# Reading a nanobody's interface with a carrier domain

The surface this nanobody covers is mostly helical. It takes in the target's N-terminal end, a helix face that mixes greasy and charged side chains, and a neighbouring patch built around a tryptophan. The target is a carrier domain-containing protein from Gammaproteobacteria.

Target sequence: MSDKMTQVRITDFILDRLSAQTHQPKENIDIQLPLANYGVDSIHALSLCAELEEWLNIEIEPTIAWDYPTIAQMAEFLESEVTAASR

Starting nanobody: QVQLQESGGGLVQPGGSLRLSCAASGDVSGIEATGWYRQAPGHQRELVAVKTRHGYTRYTESVKGRFTISRDNARKMVYLQMNSLKPEDTAVYYCNAVVPTNPRSLLDYEDYWGQGTQVTVSS

The predicted pose of the binder on its target:
């Protein structure tokens, strides 16, 4: 699976989880806008990071929501971390 | 348990169009993403376009605005509409499907590939 396909799958996972957490249709979530626009608070962010850690099998600092505040930015970072851990 | 068959490749002049088709059969209910890759001689296979089960799409930069991926779930078909073709698009194009084997782990999946279809863009 290519690095770009990995990034796409991570993006899709985050969209699915945020849709469930916020009760918004996935179509209404813009991956280029900050998560805070959709009412994501620190509890939601911690839950998302915990799910991502399990799914990706890497350690994720909870601060990534500050450093990468959009879905697109977060997915790109996480893809690079998954790729580094696999090599 | 997923079989993929590409068609629609051929020879076309620069600026022309082609539509690639990918027929999926077997147990297609588990497919989470479908995509098109291409490989030119002496190059690594690269992702061209992808569409997830949820409808999220992504394209490699060099084809944005020229290529469109679409899916017909009723016919179990994935398409790549290629417009404004350039010699640089010359490659074998492969259909791909990703099927998770464990939904709780990214690394637990199967990749399925078609046999490829040649696209040649030359004057």
């Amino acid at each position: 699976m290519s690095d770009k396909m990995t990034q796409v799958r991570i993006t899709d996972f985050i969209l699915d989880r945020l849709s469930a957490q916020t009760h918004q249709p996935k179509e209404n979530i813009d991956i280029q806008l900050p998560l805070a626009n959709y009412g994501v608070d620190s509890i939601h962010a911690l839950s998302l990071c915990a799910e991502l850690e399990e799914w990706l099998n890497i350690e994720i600092e909870p601060t990534i929501a500050w450093d990468y505040p959009t879905i697109a930015q977060m997915a790109e970072f996480l893809e690079s971390e998954v790729t580094a851990a696999s090599r | 348990q997923v079989q993929l068959q590409e068609s629609g490749g051929g020879l076309v002049q620069p600026g022309g169009s082609l539509r690639l088709s990918c027929a999926a059969s077997g147990d297609v209910s588990g497919i989470e993403a479908t995509g098109w890759y291409r490989q030119a001689p002496g190059h690594q296979r690269e992702l061209v376009a992808v569409k997830t089960r949820h409808g999220y799409t992504r394209y490699t930069e060099s084809v944005k605005g020229r290529f469109t991926i679409s899916r017909d779930n009723a016919r179990k078909m994935v398409y790549l509409q290629m417009n404004s073709l350039k010699p640089e698009d010359t490659a074998v194009y492969y259909c791909n499907a990703v099927v998770p084997t464990n939904p709780r782990s990214l690394l637990d999946y199967e990749d399925y590939w078609g046999q490829g279809t040649q696209v040649t863009v030359s004057s």

Every structure here is a prediction, and every verdict on binding is computed from those structures, not measured. Numbering runs sequentially along each chain, with no antibody scheme. Each round makes substitutions in the template, meaning the best nanobody so far, and is compared with it.

## CDR2 and CDR3 on the helical face

Binder Y56 in CDR2 rests on target V8, T11 and I31, and V98 in CDR3 on target M5 and R9. Is there any binding benefit from Y56M with V98D? None: the pair is a large predicted liability, with no reliable pose. Losing a ring and pushing a charge against methionine could each be responsible.

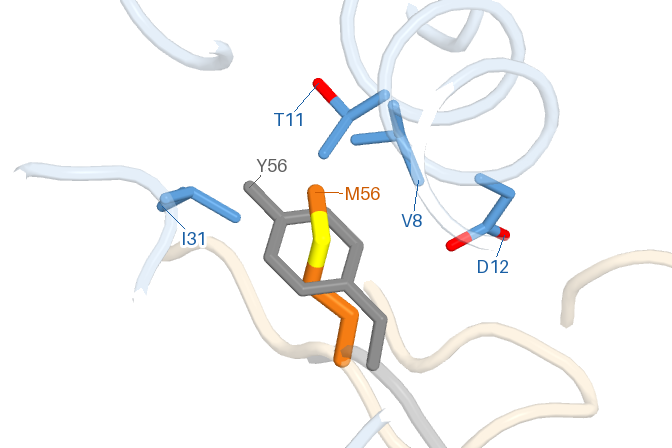
Y56M beside target V8, T11, D12 and I31, with the old side chain gray, the new one orange and target residues blue. The close-ups each come from a single predicted structure, whose polar contacts are dashed; the text follows the consensus of the predictions, so the two can differ.

Binder H54 hydrogen-bonds to target D12 and leans on K26, R58 bonds to Q7 and covers V8, and S105 grazes W55. Are H54S, R58S and S105W likely to hurt the interaction? No, they should actually help, and this becomes the template. S54 bonds to both D12 and K26, S58 keeps V8, and W105 brushes target E54, W55 and N57. Binder L106 also gains target T6 and I10, so the whole fit may have shifted favorably.

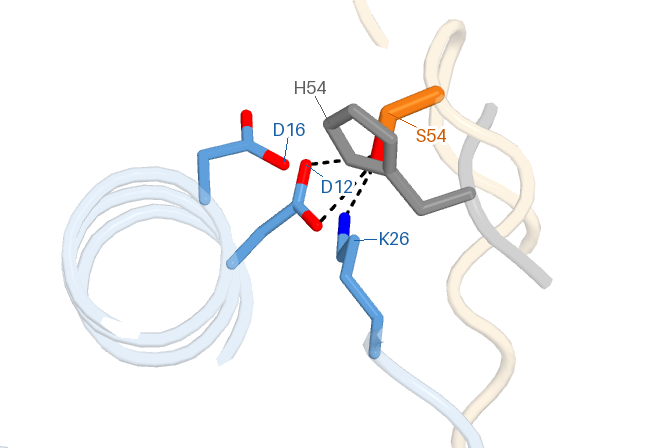
H54S near target D12, D16 and K26.

Binder Y56 now covers target V8, T11, D12 and L15. L106 nestles among target T6, I10, W55 and L56, and L107 touches V82. Is the nanobody a worse binder after Y56R, L106K and L107I? Yes, it is predicted to bind far worse, with no trustworthy placement. Two positive charges on largely nonpolar patches are a plausible cause.

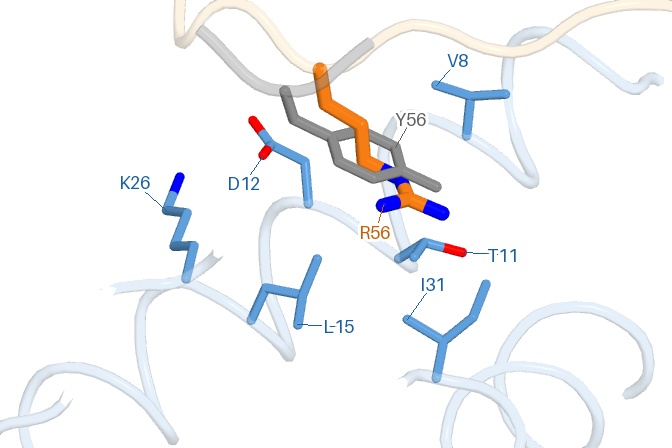
Y56R among target V8, T11, D12, L15, K26 and I31.

Binder T52 and S54 both bond to target D12, next to Y56's patch. Does anything come of T52S, S54R and Y56M? Only a large predicted loss, and the model cannot settle on a complex. Arginine may sit badly near target K26, or the missing ring may matter more.

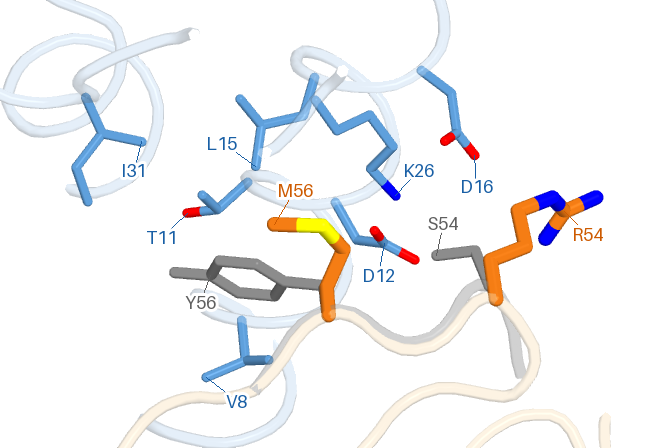
Y56M and S54R, laid onto the earlier design's pose, near target V8, D12, L15 and K26.

In CDR3, N96 skims target M5, V98 lies on M5 and R9, and Y109 skims R9. Would N96F, V98M and Y109I hurt? Yes, probably a great deal. F96 takes up M5 and I109 reaches M1, but M98 retains only R9, and binder L47 loses M5. The added bulk may disturb the fit around that methionine.

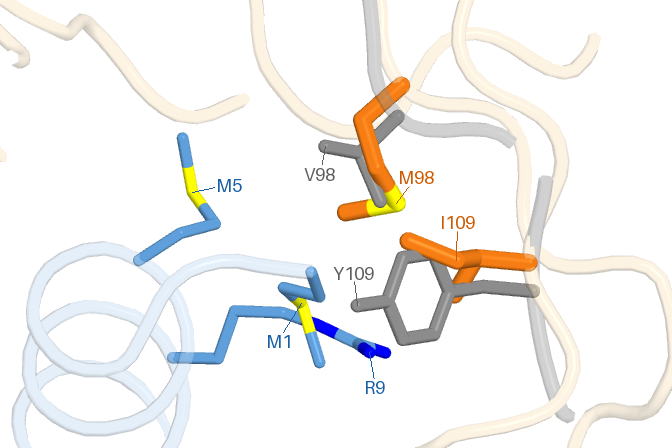
V98M and Y109I with target M1, M5 and R9.

Binder V50 covers target M5 and V8, Y56 adjoins it on V8, and P103 grazes W55. Do V50Q, Y56R and P103T make a worse binder? Yes, far worse by prediction, leaving no dependable pose. Polar groups probably make poor replacements over M5 and V8.

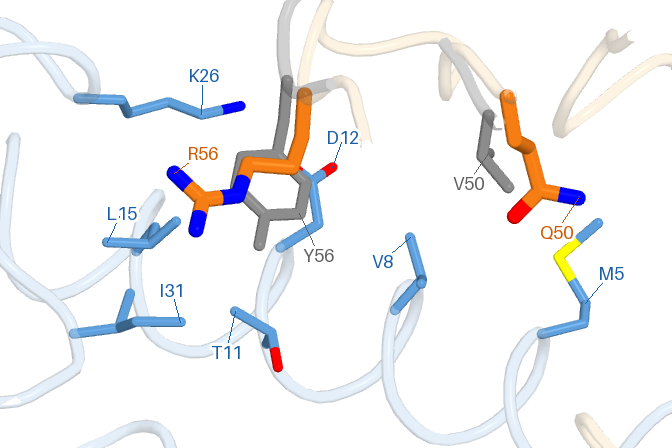
Y56R and V50Q near target M5, V8, T11 and L15.

## The W55 pocket and its neighbours

Binder R104 lightly touches target E54 and W55. L106 fills the pocket beside W55, its backbone bonding to R9 and W55. Is anything gained from R104Q with L106D? No, they are a predicted liability. Q104 just reaches target N57. D106 forms a salt bridge with R9 but gives up the packing and the bond to W55, and the ion pair apparently cannot repay that.

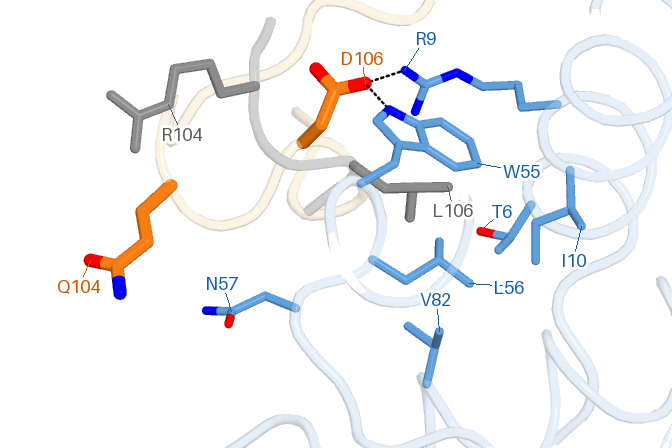
L106D and R104Q with target T6, R9, W55, L56 and N57.

Binder Y56 lies across the helix, P100 grazes target R9, and L107 touches V82. Are Y56R, P100D and L107Y likely to do harm? Yes, severe harm is predicted, with no credible pose. Y56R is the common thread with two earlier setbacks, though it never appears alone.

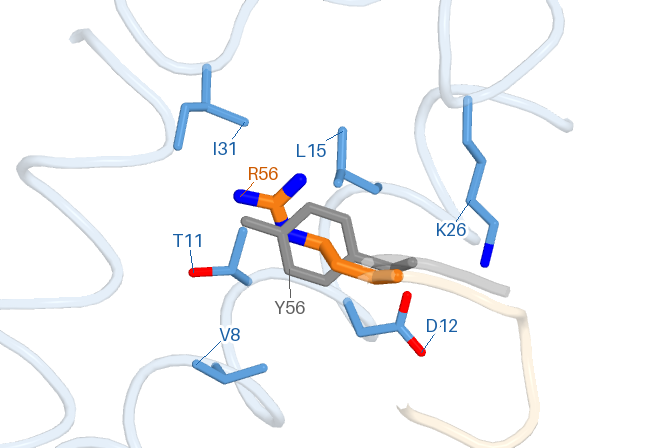
Y56R beside target V8, T11, D12 and L15.

Binder Y56 and S58 share target V8, while L106 occupies the pocket. Is binding worse after Y56D, S58G and L106V? Yes, it is expected to be far worse, and no convincing complex emerges. All three remove bulk, and the aspartate would probably also repel target D12.

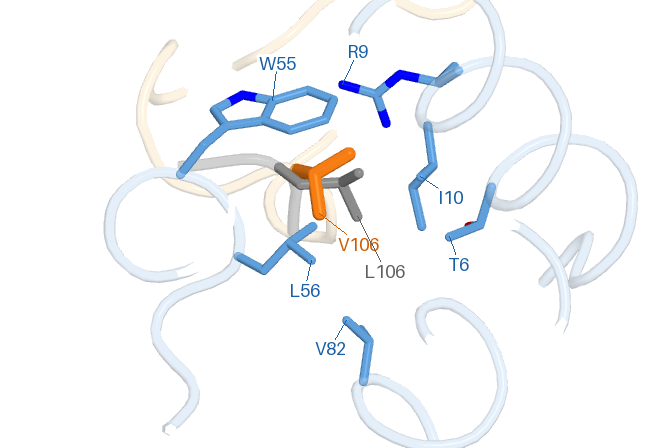
L106V, laid onto the earlier design's pose, among target T6, I10, W55 and L56.

## The polar rim: R9, D12 and N57

Binder E32 in CDR1 has no lasting contact, S54 bonds to target D12 and K26, and W105 brushes the area around N57. Is there a benefit from E32D, S54H and W105Y? Yes, a predicted benefit, and all three pass into the template. D32 forms a salt bridge with target R9, H54 bonds to D12 while touching D16 and K26, and Y105 settles on N57. Each could contribute. Histidine's return cautions against crediting H54S for the earlier gain.

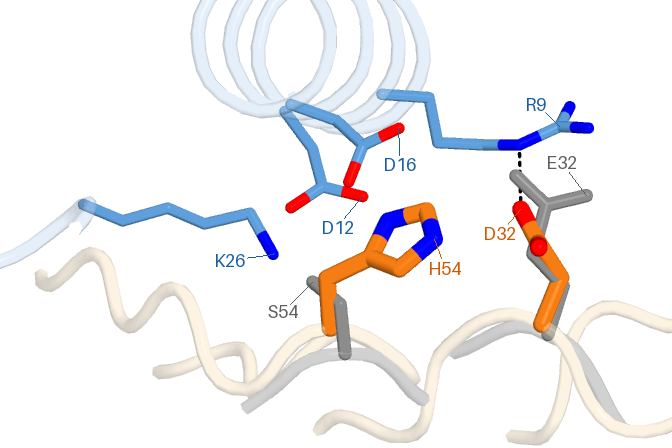
S54H and E32D with target R9, D12, D16 and K26.

Binder S58 now only skims target V8, P103 skims W55, and Y105 rests on N57. Might S58R, P103Q and Y105R hurt? Yes, they likely do. R58 recovers its bond to target Q7, R105 bonds to N57 and the E54 backbone, and Q103 stays marginal. These added bonds do not explain the decline, though binder L106 loses T6 and removing proline may loosen the loop.

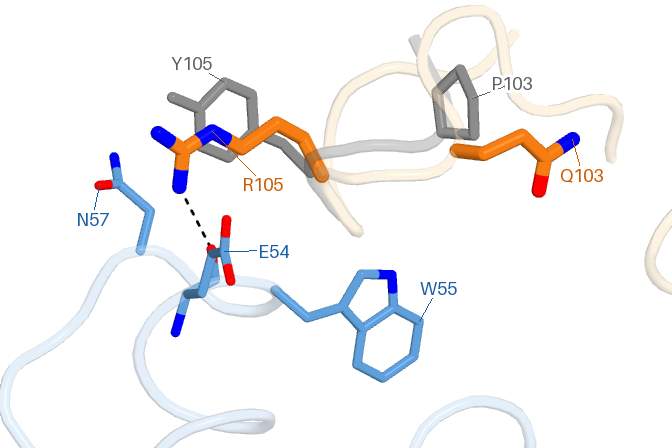
Y105R and P103Q near target E54, W55 and N57.

## Along the N-terminal helix

Binder Y56 still spans target V8, T11, D12 and L15, while Y109 grazes D3 and R9. Is the design a worse binder with Y56L and Y109H? Yes, it is modelled to bind worse. H109 remains peripheral, and L56 keeps only T11 and D12. A branched side chain seems unable to cover what the flat ring does.

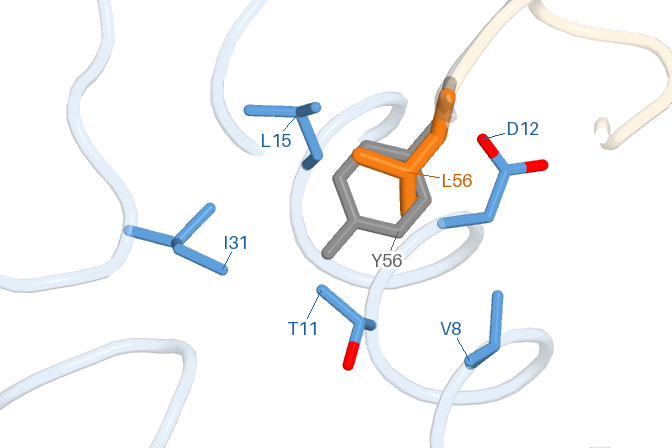
Y56L against target V8, T11, D12, L15 and I31.

Binder D32 pairs with target R9, N96 skims M5, and Y109 sits at the edge near D3. Any benefit from D32N, N96R and Y109S? None; the predicted cost is large. R96 gains a salt bridge to D3 and contact with M5, and S109 only grazes R9. However, N32 offers R9 just a neutral hydrogen bond, and framework Y37 and L47 lose M5. Those losses may outweigh the new pairing.

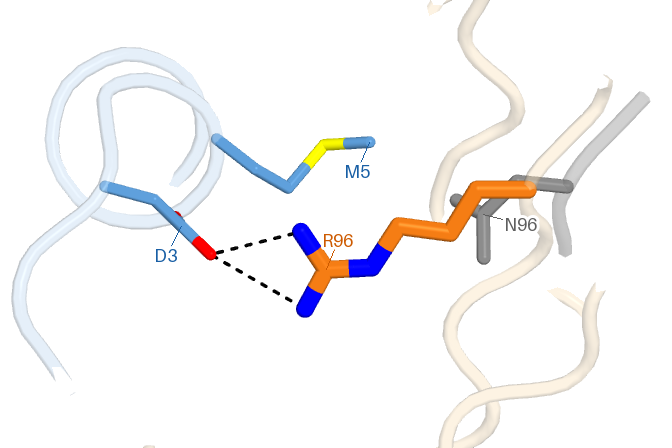
N96R beside target D3 and M5.

## CDR3's tip and the aromatic contacts

Binder Y105 lies on target N57, with L106 in the adjacent pocket. Should we expect Y105F and L106R to hurt? Yes, the prediction is much poorer. F105 keeps N57, but R106 holds only W55 and loses both backbone bonds, while binder L107 moves onto target W55 and L56. A positive charge probably suits neither the greasy pocket nor nearby R9.

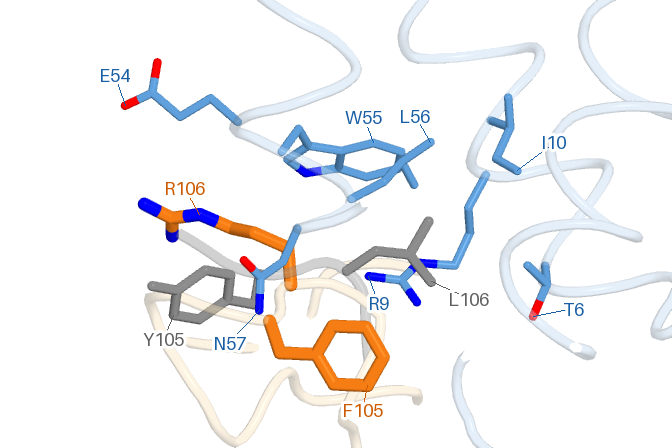
L106R and Y105F with target R9, W55, L56 and N57.

Binder Y56 touches target D12 along with its less polar partners, and V98 covers M5 and R9. Do Y56F and V98S leave a worse binder? Yes, a far worse one by prediction. F56 keeps V8, T11 and L15 but drops D12. S98 bonds to R9 and abandons M5, and binder L106 loses its own bond to R9. With the ring largely in place, suspicion leans toward V98S, although the hydroxyl may count too.

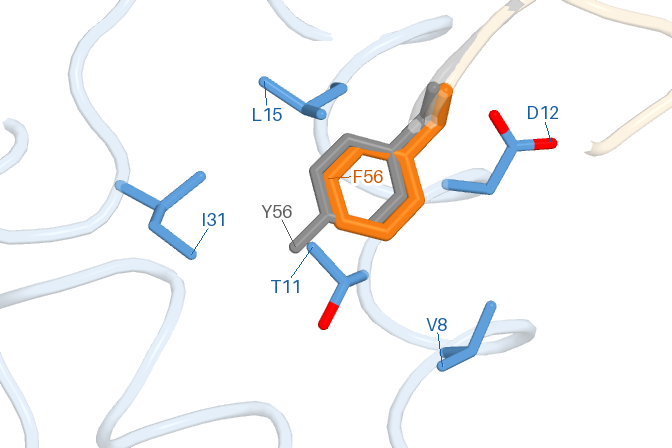
Y56F with target V8, T11, D12, L15 and I31.

Binder Y105, L106 and L107 touch target N57, the pocket and V82 respectively. Is there any benefit from Y105S, L106Y and L107F? No, together they are a predicted liability. Y106 makes broad contact and bonds to target T6, and F107 keeps V82. Yet the backbone bond to R9 disappears and S105 leaves N57, either of which could explain the result.

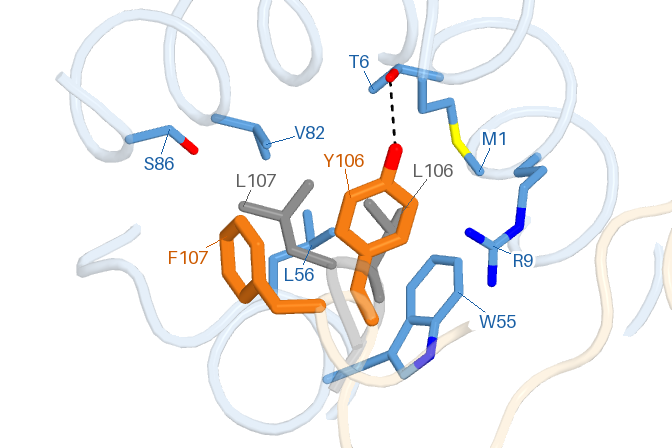
L106Y and L107F among target M1, T6, R9, W55, L56 and V82.

Binder V28 makes no stable contact, whereas Y105 and L106 hold target N57 and the pocket. Are V28T, Y105S and L106I likely to hurt? Yes, they likely weaken binding. T28 stays out of contact. I106 fills the pocket but lacks the backbone bond to W55, and S105 again leaves N57, so the blame is hard to assign.

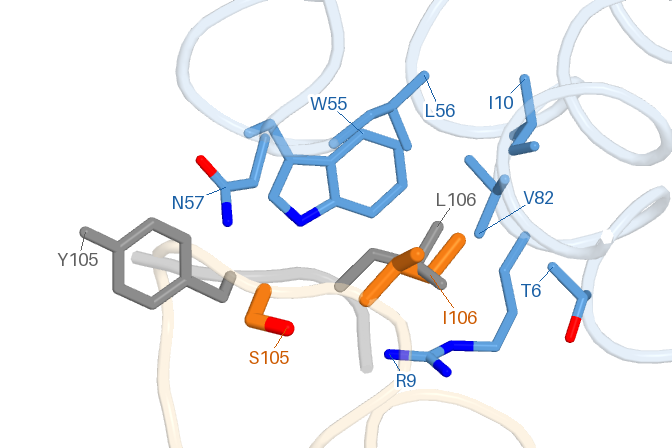
L106I and Y105S near target R9, I10, W55, L56 and N57.

Binder T52 bonds to and leans on target D12, and L106 anchors CDR3 beside W55. Is the nanobody a worse binder after T52S and L106F? No, it is predicted to bind better and becomes the template. S52 keeps the D12 bond and touches V8. F106 contacts target M1, T6, R9, W55 and L56 while preserving both backbone bonds, unlike the tyrosine and isoleucine variants. That may be the advantage, but T52S could share the credit, and contacts around target M5 also rearrange.

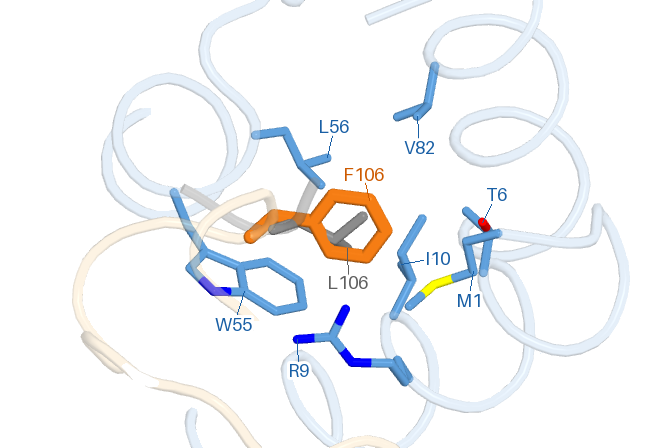
L106F among target M1, T6, R9, W55 and L56.

Binder S52 sits by target V8 and D12, Y56 now covers T11, L15 and I31, and V98 covers M1, M5 and R9. Does binding benefit from S52H, Y56F and V98I? No, the predicted penalty is large, with no reliable pose. Larger side chains at 52 and 98 may crowd the helix.

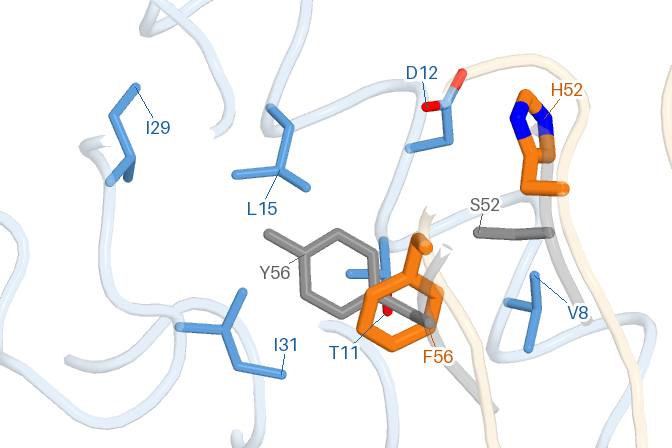
Y56F and S52H near target V8, T11, D12, L15 and I31.

## What this target wants

The best design is the template that gained T52S and L106F. It differs from the start by E32D, T52S, R58S, S105Y and L106F, and is predicted to bind far better, with a confidently modelled interface.

Its sequence: QVQLQESGGGLVQPGGSLRLSCAASGDVSGIDATGWYRQAPGHQRELVAVKSRHGYTSYTESVKGRFTISRDNARKMVYLQMNSLKPEDTAVYYCNAVVPTNPRYFLDYEDYWGQGTQVTVSS

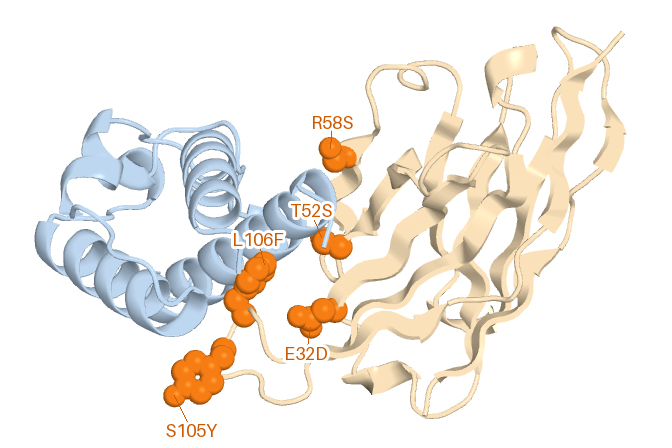
The final complex, with the target pale blue, the binder pale orange and side chains that differ from the start as orange spheres.

The predictions favor a nonpolar side chain at binder 106, here phenylalanine, that fills the W55 pocket while its backbone bonds to target R9 and W55. They favor tyrosine at 56 over target T11 and L15, and compact valines at 50 and 98 around target M5. Every variant replacing Y56, V50 or V98 fares worse, although other substitutions always come along.

At the rim, they favor aspartate at binder 32 for target R9, a small hydroxyl at 52 and histidine at 54 for target D12, serine at 58, and an aromatic residue at 105 near target N57.

They disfavor charges at binder 56, 98 and 106, and extra bulk at 96 near target M5. In these models, a new hydrogen bond or salt bridge does not make up for lost packing at the centre of the interface.